Swapping side chains on a minibinder for a Moritella repressor

The target is the glycine cleavage system transcriptional repressor from Moritella.

Target sequence: MTQNLVITALGSNSPGIVHKLIGHVSNCGCNIVDSRLAIFGNEFTLIMLLSGEWNAIIQLESSLPIKSQELDLITMMKRTERHEPISYDHTIEVEVTIPDATGIIEKFTLFFTNNNLNLAGLRSEILTAADNSDILKAHFTLNTTSDCDLAVLKSELSGLCTILNAEYHFTVDNKVITA

Starting minibinder: DNTDLFLEVFELVEEEVEDDEDEDGFKPIEIIIRSDGDGKLKVQIYFRRGDEFRYLELTYTGKDREIFRKALEELIR

Co-folded model of the target and the binder:
């Protein structure tokens, strides 16, 4: 019977660390279903959804703490269930640059929710400009179905950005390359 | 078993970032790899240079690594 395990790792990004983790997972007999790596300067986090037979999952659960200590990583594990992929027709990338203020991200996420967009990713940073003012830079990744009118959406986003004095870029469906 | 393909994706990104001579070029900030169980990987990579973001979406099968490498090189440059 196939079992599922989510593992996370946090630590300093050293050469080959991802290879060592994935190698260990494979050696236990587990397969990788999904992975997500995020890099924050010299630090990283990696989350993986794994699948495997009962024995493989138990082998990983029993051995990962020792492997984590060897690699100087903080890791966590959680048993979970298989999830079916959600299919979307469009991926939209929205980049905004705006003077930082309370509630800015919330205004954009509310706008996306009201337009039935799935928020697939949010990356943001506050930067200090030369005049010591704070600038918010944010990148939203959104998914939607084919019944979304993209031209209307872009027009409404432009209106929101005008009200907020935000600069923005709006990109739909980057070319998908097969390698 | 897609483990080798997962490793190839991470290796190729690391290699192209290390080979880039422009210290002010785009750097990866997030790598998302998903498998639908068909021997293919859906790869999404987010890059940043200061206040600019770039995004790469690619289906990776392992049949032609050079296509992936060229796509990375064009985005990082």
């Amino acid at each position: 019977m196939t079992q599922n395990l989510v593992i996370t790792a946090l630590g300093s990004n050293s050469p080959g660390i991802v290879h060592k983790l994935i190698g260990h997972v494979s050696n236990c007999g587990c397969n990788i279903v999904d992975s997500r790596l995020a890099i924050f300067g010299n630090e990283f986090t990696l989350i993986m959804l794994l699948s495997g037979e009962w024995n493989a999952i138990i082998q990983l659960e029993s051995s990962l703490p020792i492997k984590s200590q060897e690699l100087d990583l903080i890791t966590m594990m959680k048993r979970t269930e298989r999830h079916e992929p959600i299919s979307y027709d469009h991926t939209i990338e929205v980049e905004v640059t705006i003077p930082d203020a309370t509630g800015i991200i919330e205004k954009f996420t509310l706008f996306f929710t009201n337009n039935n967009l799935n928020l697939a990713g949010l990356r943001s940073e506050i930067l200090t400009a030369a005049d010591n003012s704070d600038i918010l830079k944010a990148h939203f990744t959104l998914n939607t179905t084919s019944d979304c009118d993209l031209a209307v959406l872009k027009s409404e986003l432009s209106g929101l950005c005008t009200i907020l004095n935000a600069e923005y870029h709006f990109t739909v469906d980057n070319k998908v390359i097969t390698a | 078993d897609n483990t080798d393909l997962f490793l190839e994706v991470f290796e190729l990104v690391e290699e192209e970032v290390e080979d880039d001579e422009d210290e002010d070029g785009f750097k990866p900030i997030e790598i998302i790899i998903r498998s639908d169980g068909d021997g293919k990987l859906k790869v999404q990579i987010y890059f940043r240079r200061g206040d600019e973001f770039r995004y790469l979406e690619l289906t990776y099968t392992g049949k032609d690594r050079e296509i992936f490498r060229k796509a990375l090189e064009e985005l990082i440059r």

Every structure and every effect on binding described here is a computed prediction, not a measurement.

Q: The starting binder is our first baseline. What happens with glycine in place of its Phe6, which packs against target Ile32 and Ser35, and tryptophan in place of Tyr46, which lies against target Arg123, His139 and Thr141?

A: A large predicted loss, with no reliable pose. Glycine removes a ring and can loosen a helix, while tryptophan may not fit; either could be responsible.

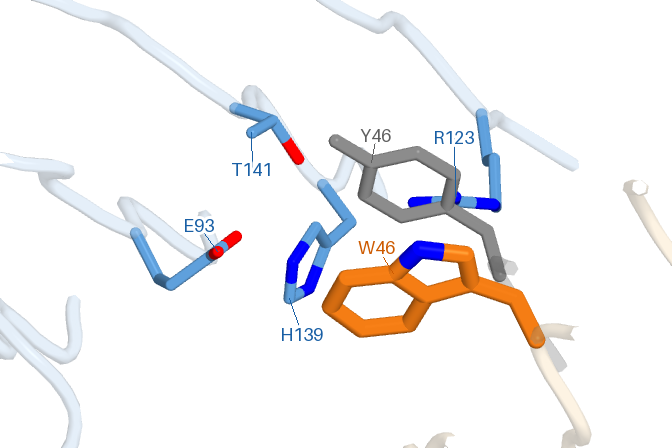
Tryptophan (orange) in place of Tyr46 (gray), with target Glu93, Arg123, His139 and Thr141 in blue. Each close-up shows one of several predicted models, with close polar atoms joined by dashes; some don't hold up in repeat predictions, and the text doesn't count them.

Q: What about tryptophan in place of Thr3, which rests on target Ser26, with valine in place of Phe6?

A: Computed binding goes down. Trp3 reaches a greasy patch including target Ile22, Val25 and Met48, while Val6 touches target Ile22 and Ile32 but not Ser35. Both mutants lacking Phe6 suffer, suggesting its ring matters, though neither isolates it.

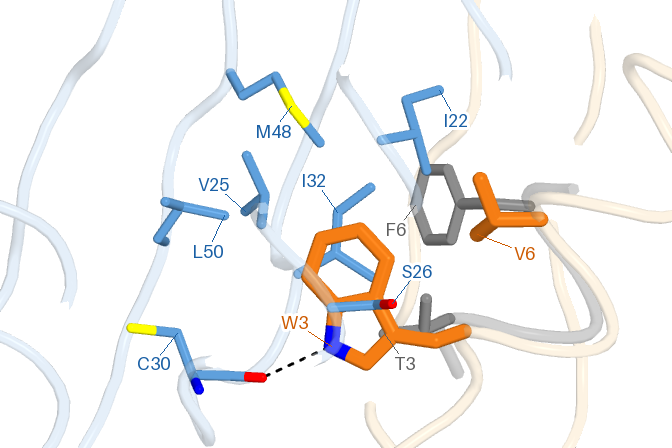
The swaps at 3 and 6 beside target Ile22, Val25, Ser26 and Ile32.

Q: Binder Arg34 touches target Asp34 near the like-charged target Arg36, and Phe53 leans on target His139. How do lysine in place of Arg34 and leucine in place of Phe53 fare?

A: Predicted binding hardly moves. Both keep their packing partners, and losing the close approach of positive charges brings no evident benefit.

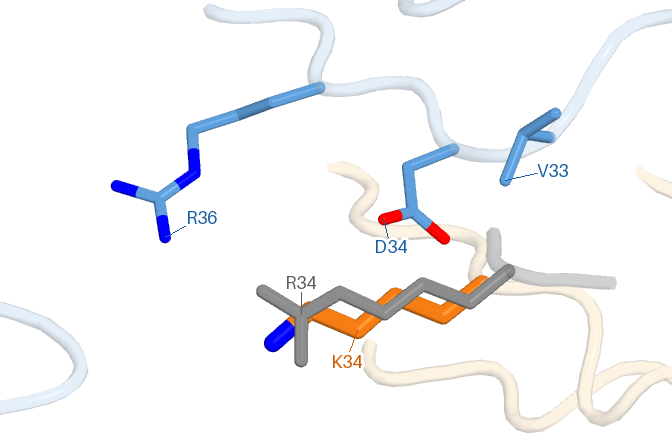
Lysine in place of Arg34, near target Asp34 and Arg36.

Q: And methionine in place of Phe53, alone?

A: The prediction is again about level. Met53 touches target Arg123 as well as His139, so an aromatic ring seems unnecessary here.

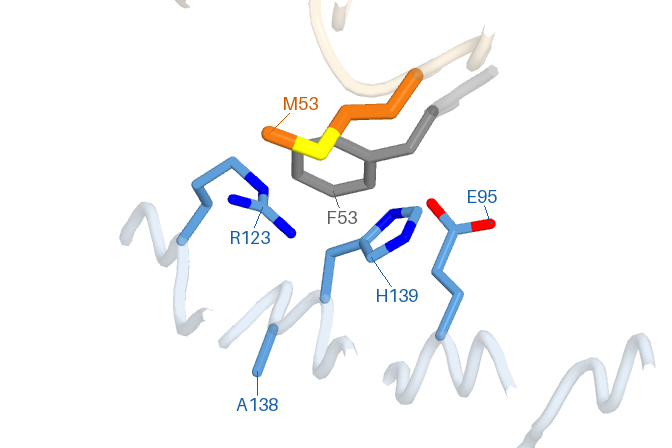
Methionine in place of Phe53, near target Arg123 and His139.

Q: Binder Asp64 makes a backbone hydrogen bond to Ala179, the target's last residue. What does tryptophan in place of Asp64 do?

A: It is predicted to diminish binding sharply, and no trustworthy pose emerges. A backbone bond needs no particular side chain, so the bulky ring may instead disturb the loop's shape.

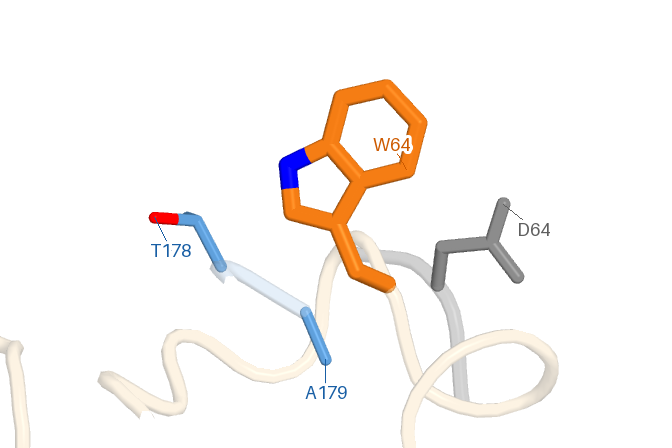
Tryptophan in place of Asp64, overlaid on the baseline pose by target Thr178 and Ala179.

Q: Suppose we put tyrosine in place of Phe53 and serine in place of Tyr55, which packs against target Glu93 and Asn174?

A: Computed binding holds roughly steady. Tyr53 rests on target Arg123, Ser55 hydrogen-bonds to target Asn174, and binder Glu57 gains a backbone bond to target Ile177. These may offset the lost packing.

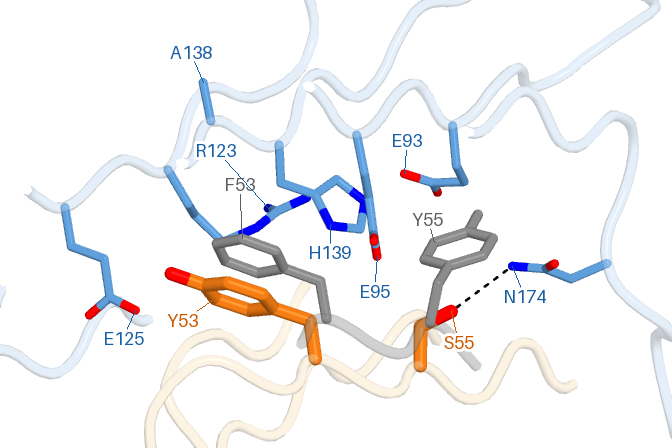
The swaps at 53 and 55 among target Glu93, Arg123, His139 and Asn174.

Q: Binder Glu30 forms a salt bridge with target Arg123, and Lys63 bonds through its backbone to target Ala179. What follows from leucine in place of Glu30 and isoleucine in place of Lys63?

A: This mutant is a poorer predicted binder. Leu30 meets target Ala38 but cannot pair with a charge, and Ile63 only grazes target Ala179. Either missing bond could explain it.

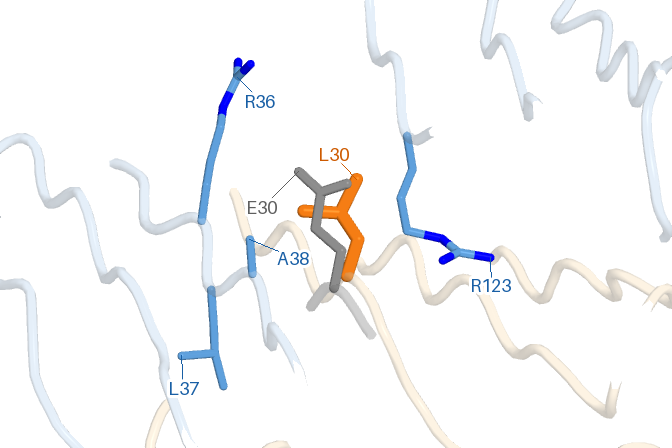
Leucine in place of Glu30, near target Ala38 and Arg123.

Q: Binder Leu7 sits against target His19 and Ile22, and Ile31 against target Leu37. How about tyrosine in place of Leu7 and methionine in place of Ile31?

A: The pair is predicted to bind worse. Both keep the same partners, including the backbone bond from position 31 to target Leu37, so the contacts leave the loss unexplained.

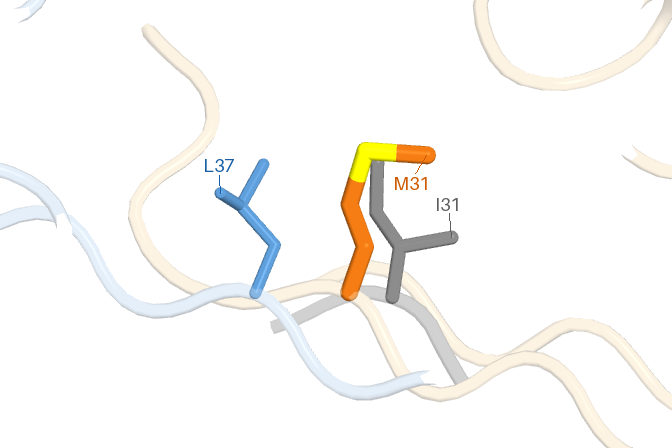
Methionine in place of Ile31, beside target Leu37.

Q: Binder Ile29 packs against target Arg123, and binder Ile32 against target Arg36. What comes of methionine in place of Ile29 and arginine in place of Ile32?

A: Little predicted change. Met29 keeps that packing and its backbone bond to target Ile39. Arg32 forms a salt bridge with target Asp34 but sits near the positive target Arg36, so attraction and repulsion may cancel.

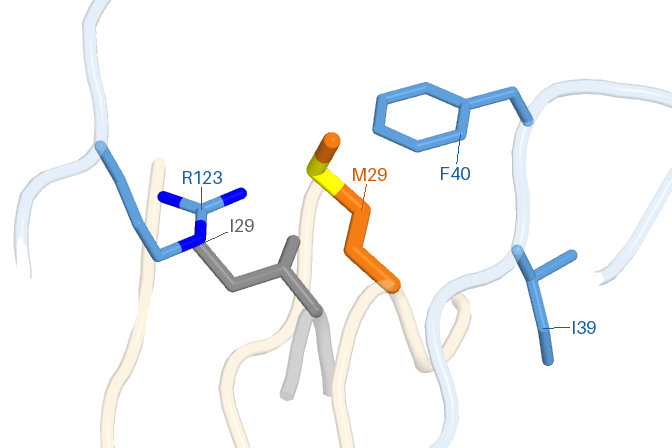
Methionine in place of Ile29, near target Ile39 and Arg123.

Q: Binder Glu11 just brushes target His19. What about aspartate in place of Glu11?

A: A predicted gain, and this mutant becomes the baseline. Asp11 hydrogen-bonds to target His19. The charge is unchanged, so the shorter side chain probably positions its carboxylate better.

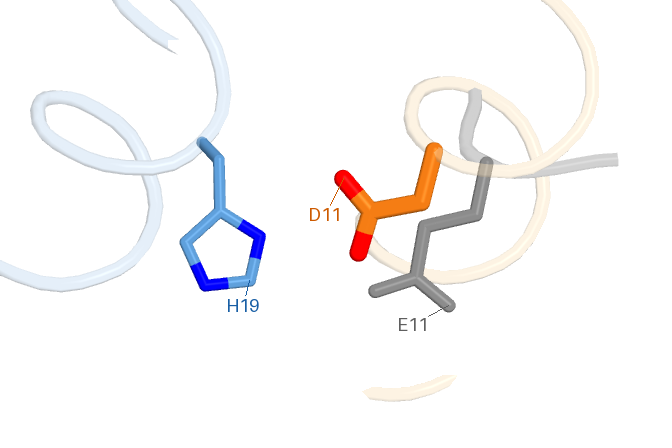
Aspartate in place of Glu11, beside target His19.

Q: Binder Ile33 pairs its backbone with target Ser35, and Arg48 forms a salt bridge with target Glu125. What happens with glutamate in place of Ile33 and histidine in place of Arg48?

A: Computed binding goes down steeply. Glu33 adds a hydrogen bond to target Ser35, but His48 keeps only a hydrogen bond to target Glu125, and binder Asp11 loses its bond to target His19. Burying an acid between the chains or giving up the salt bridge could be costly.

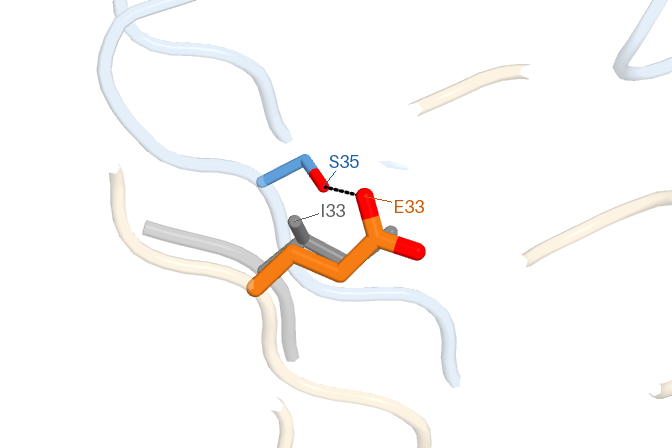
Glutamate in place of Ile33, beside target Ser35.

Q: Binder Asp1 scarcely reaches target Asn31, while Phe10 nestles among target Val18, Ile22 and Leu37. How do serine in place of Asp1 and tyrosine in place of Phe10 fare?

A: They are predicted to boost binding, and both join the baseline. Tyr10 keeps the hydrophobic packing and adds a hydrogen bond to target Ser35, whereas Ser1 stays marginal. The new hydroxyl on the ring is the likelier cause, though it is not tested alone.

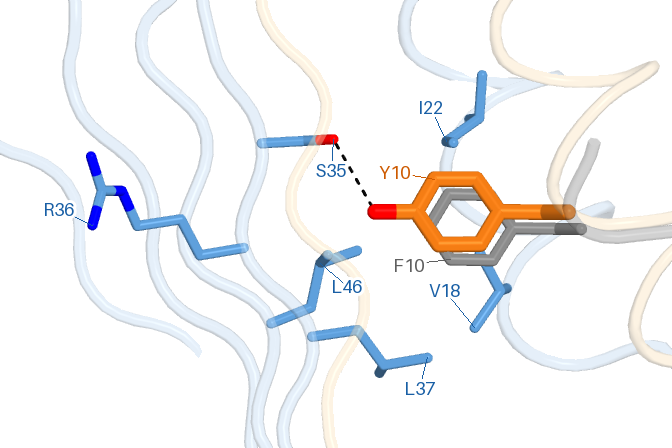
Tyrosine in place of Phe10, among target Val18, Ile22, Ser35 and Leu37.

Q: What about glutamine in place of Asp11, the partner of target His19, and lysine in place of Glu30, the partner of target Arg123?

A: The mutant is predicted to bind far worse. Both polar links vanish, as does the hydrogen bond from binder Tyr46 to target Thr141. Glutamine may be too long, like the original glutamate, and lysine brings positive charge toward an arginine.

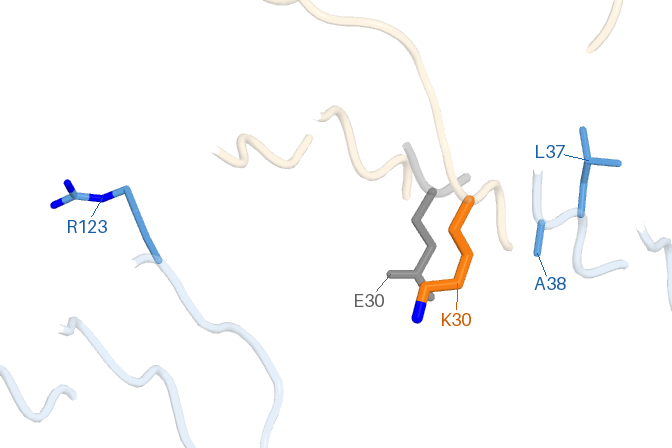
Lysine in place of Glu30, near target Leu37, Ala38 and Arg123.

Q: Binder Leu58 packs against target Ile177. What does tryptophan in place of Leu58 do?

A: The predicted effect is about neutral. Trp58 merely skims the target's tail from Val176 to Ala179, suggesting that the larger ring finds no pocket.

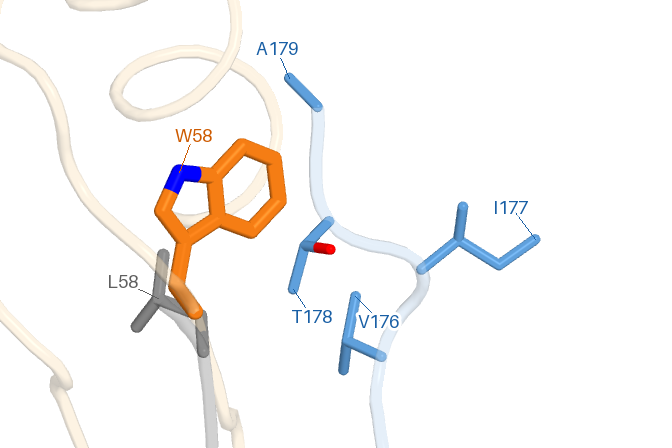
Tryptophan in place of Leu58, along target Val176 to Ala179.

Q: Binder Phe53 now touches target Arg123 and His139, and Thr61 lightly meets target Thr178 and Ala179. How about tyrosine in place of Phe53 and serine in place of Thr61?

A: Computed binding stays about the same. Tyr53 shifts to target Lys137 and Glu125, hydrogen-bonding to the latter, while Ser61 remains peripheral. Position 53 again appears to trade partners freely.

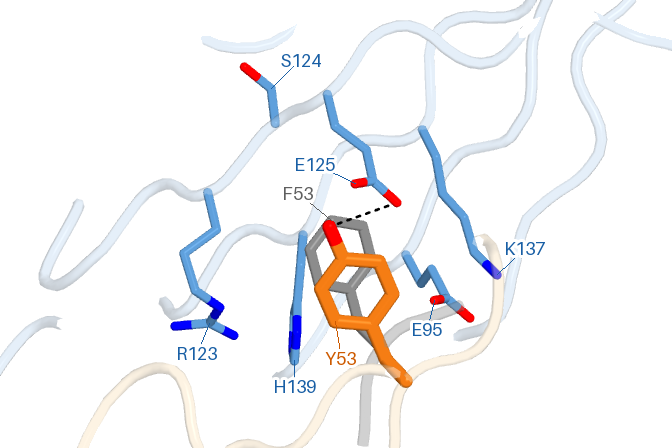
Tyrosine in place of Phe53, near target Arg123, Glu125, Lys137 and His139.

Q: Binder Glu16 has no lasting target contact, and Glu57 rests on target Val176. What follows from glutamine in place of Glu16 and asparagine in place of Glu57?

A: Computed binding goes up, and both swaps are kept. Gln16 stays out of contact, while Asn57 adds a backbone bond to target Ile177. Binder Ser1 also bonds to target Asn31, and Glu30 gains a salt bridge to target Arg36. The Ile177 bond has appeared before without a gain, so trimming the binder's negative charge may contribute too.

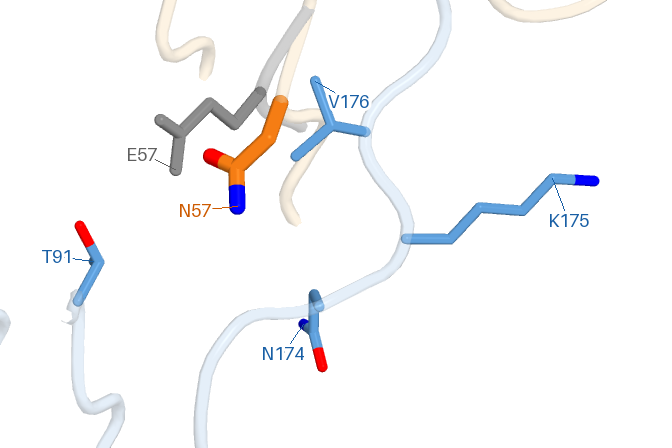
Asparagine in place of Glu57, near target Asn174, Lys175 and Val176.

That mutant is the best overall. Carrying Ser1, Tyr10, Asp11, Gln16 and Asn57, it is a far better predicted binder than the start, with a confidently modelled interface.

Final minibinder: SNTDLFLEVYDLVEEQVEDDEDEDGFKPIEIIIRSDGDGKLKVQIYFRRGDEFRYLNLTYTGKDREIFRKALEELIR

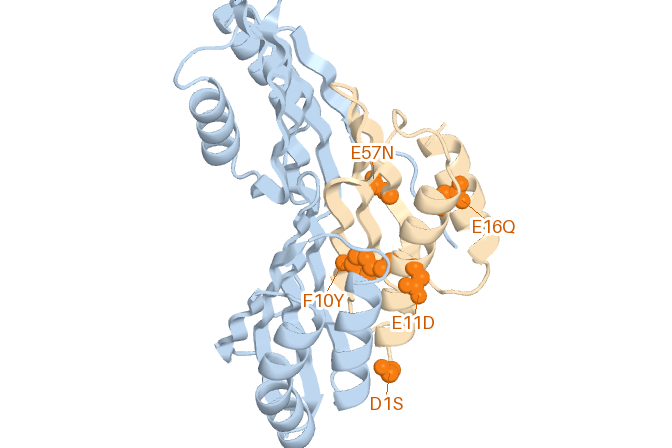
The final complex, with the target pale blue, the binder pale orange and the changed side chains as orange spheres.

What does this target want? The predictions favor a binder that pairs backbones in two places: binder residues 29 to 35 along target Val33 to Ile39, and binder residues 57 to 64 along the target's tail at Ile177 and Ala179. On the binder's first helix, they favor hydrophobic Phe6 and Leu7, a tyrosine at 10 that both packs and reaches target Ser35, and a short acid at 11 for target His19.

They also favor keeping an acid at binder position 30 for target Arg36 and Arg123, arginine at 48 for target Glu125, tyrosine at 46, and isoleucines at 31 and 33, although these were only changed in pairs. Binder position 53 accepts several sizeable uncharged side chains, and neutral amides suit 16 and 57. The models argue against tryptophan at 64 and, less certainly, against shrinking residue 6, burying an acid at 33 or reversing the charge at 30.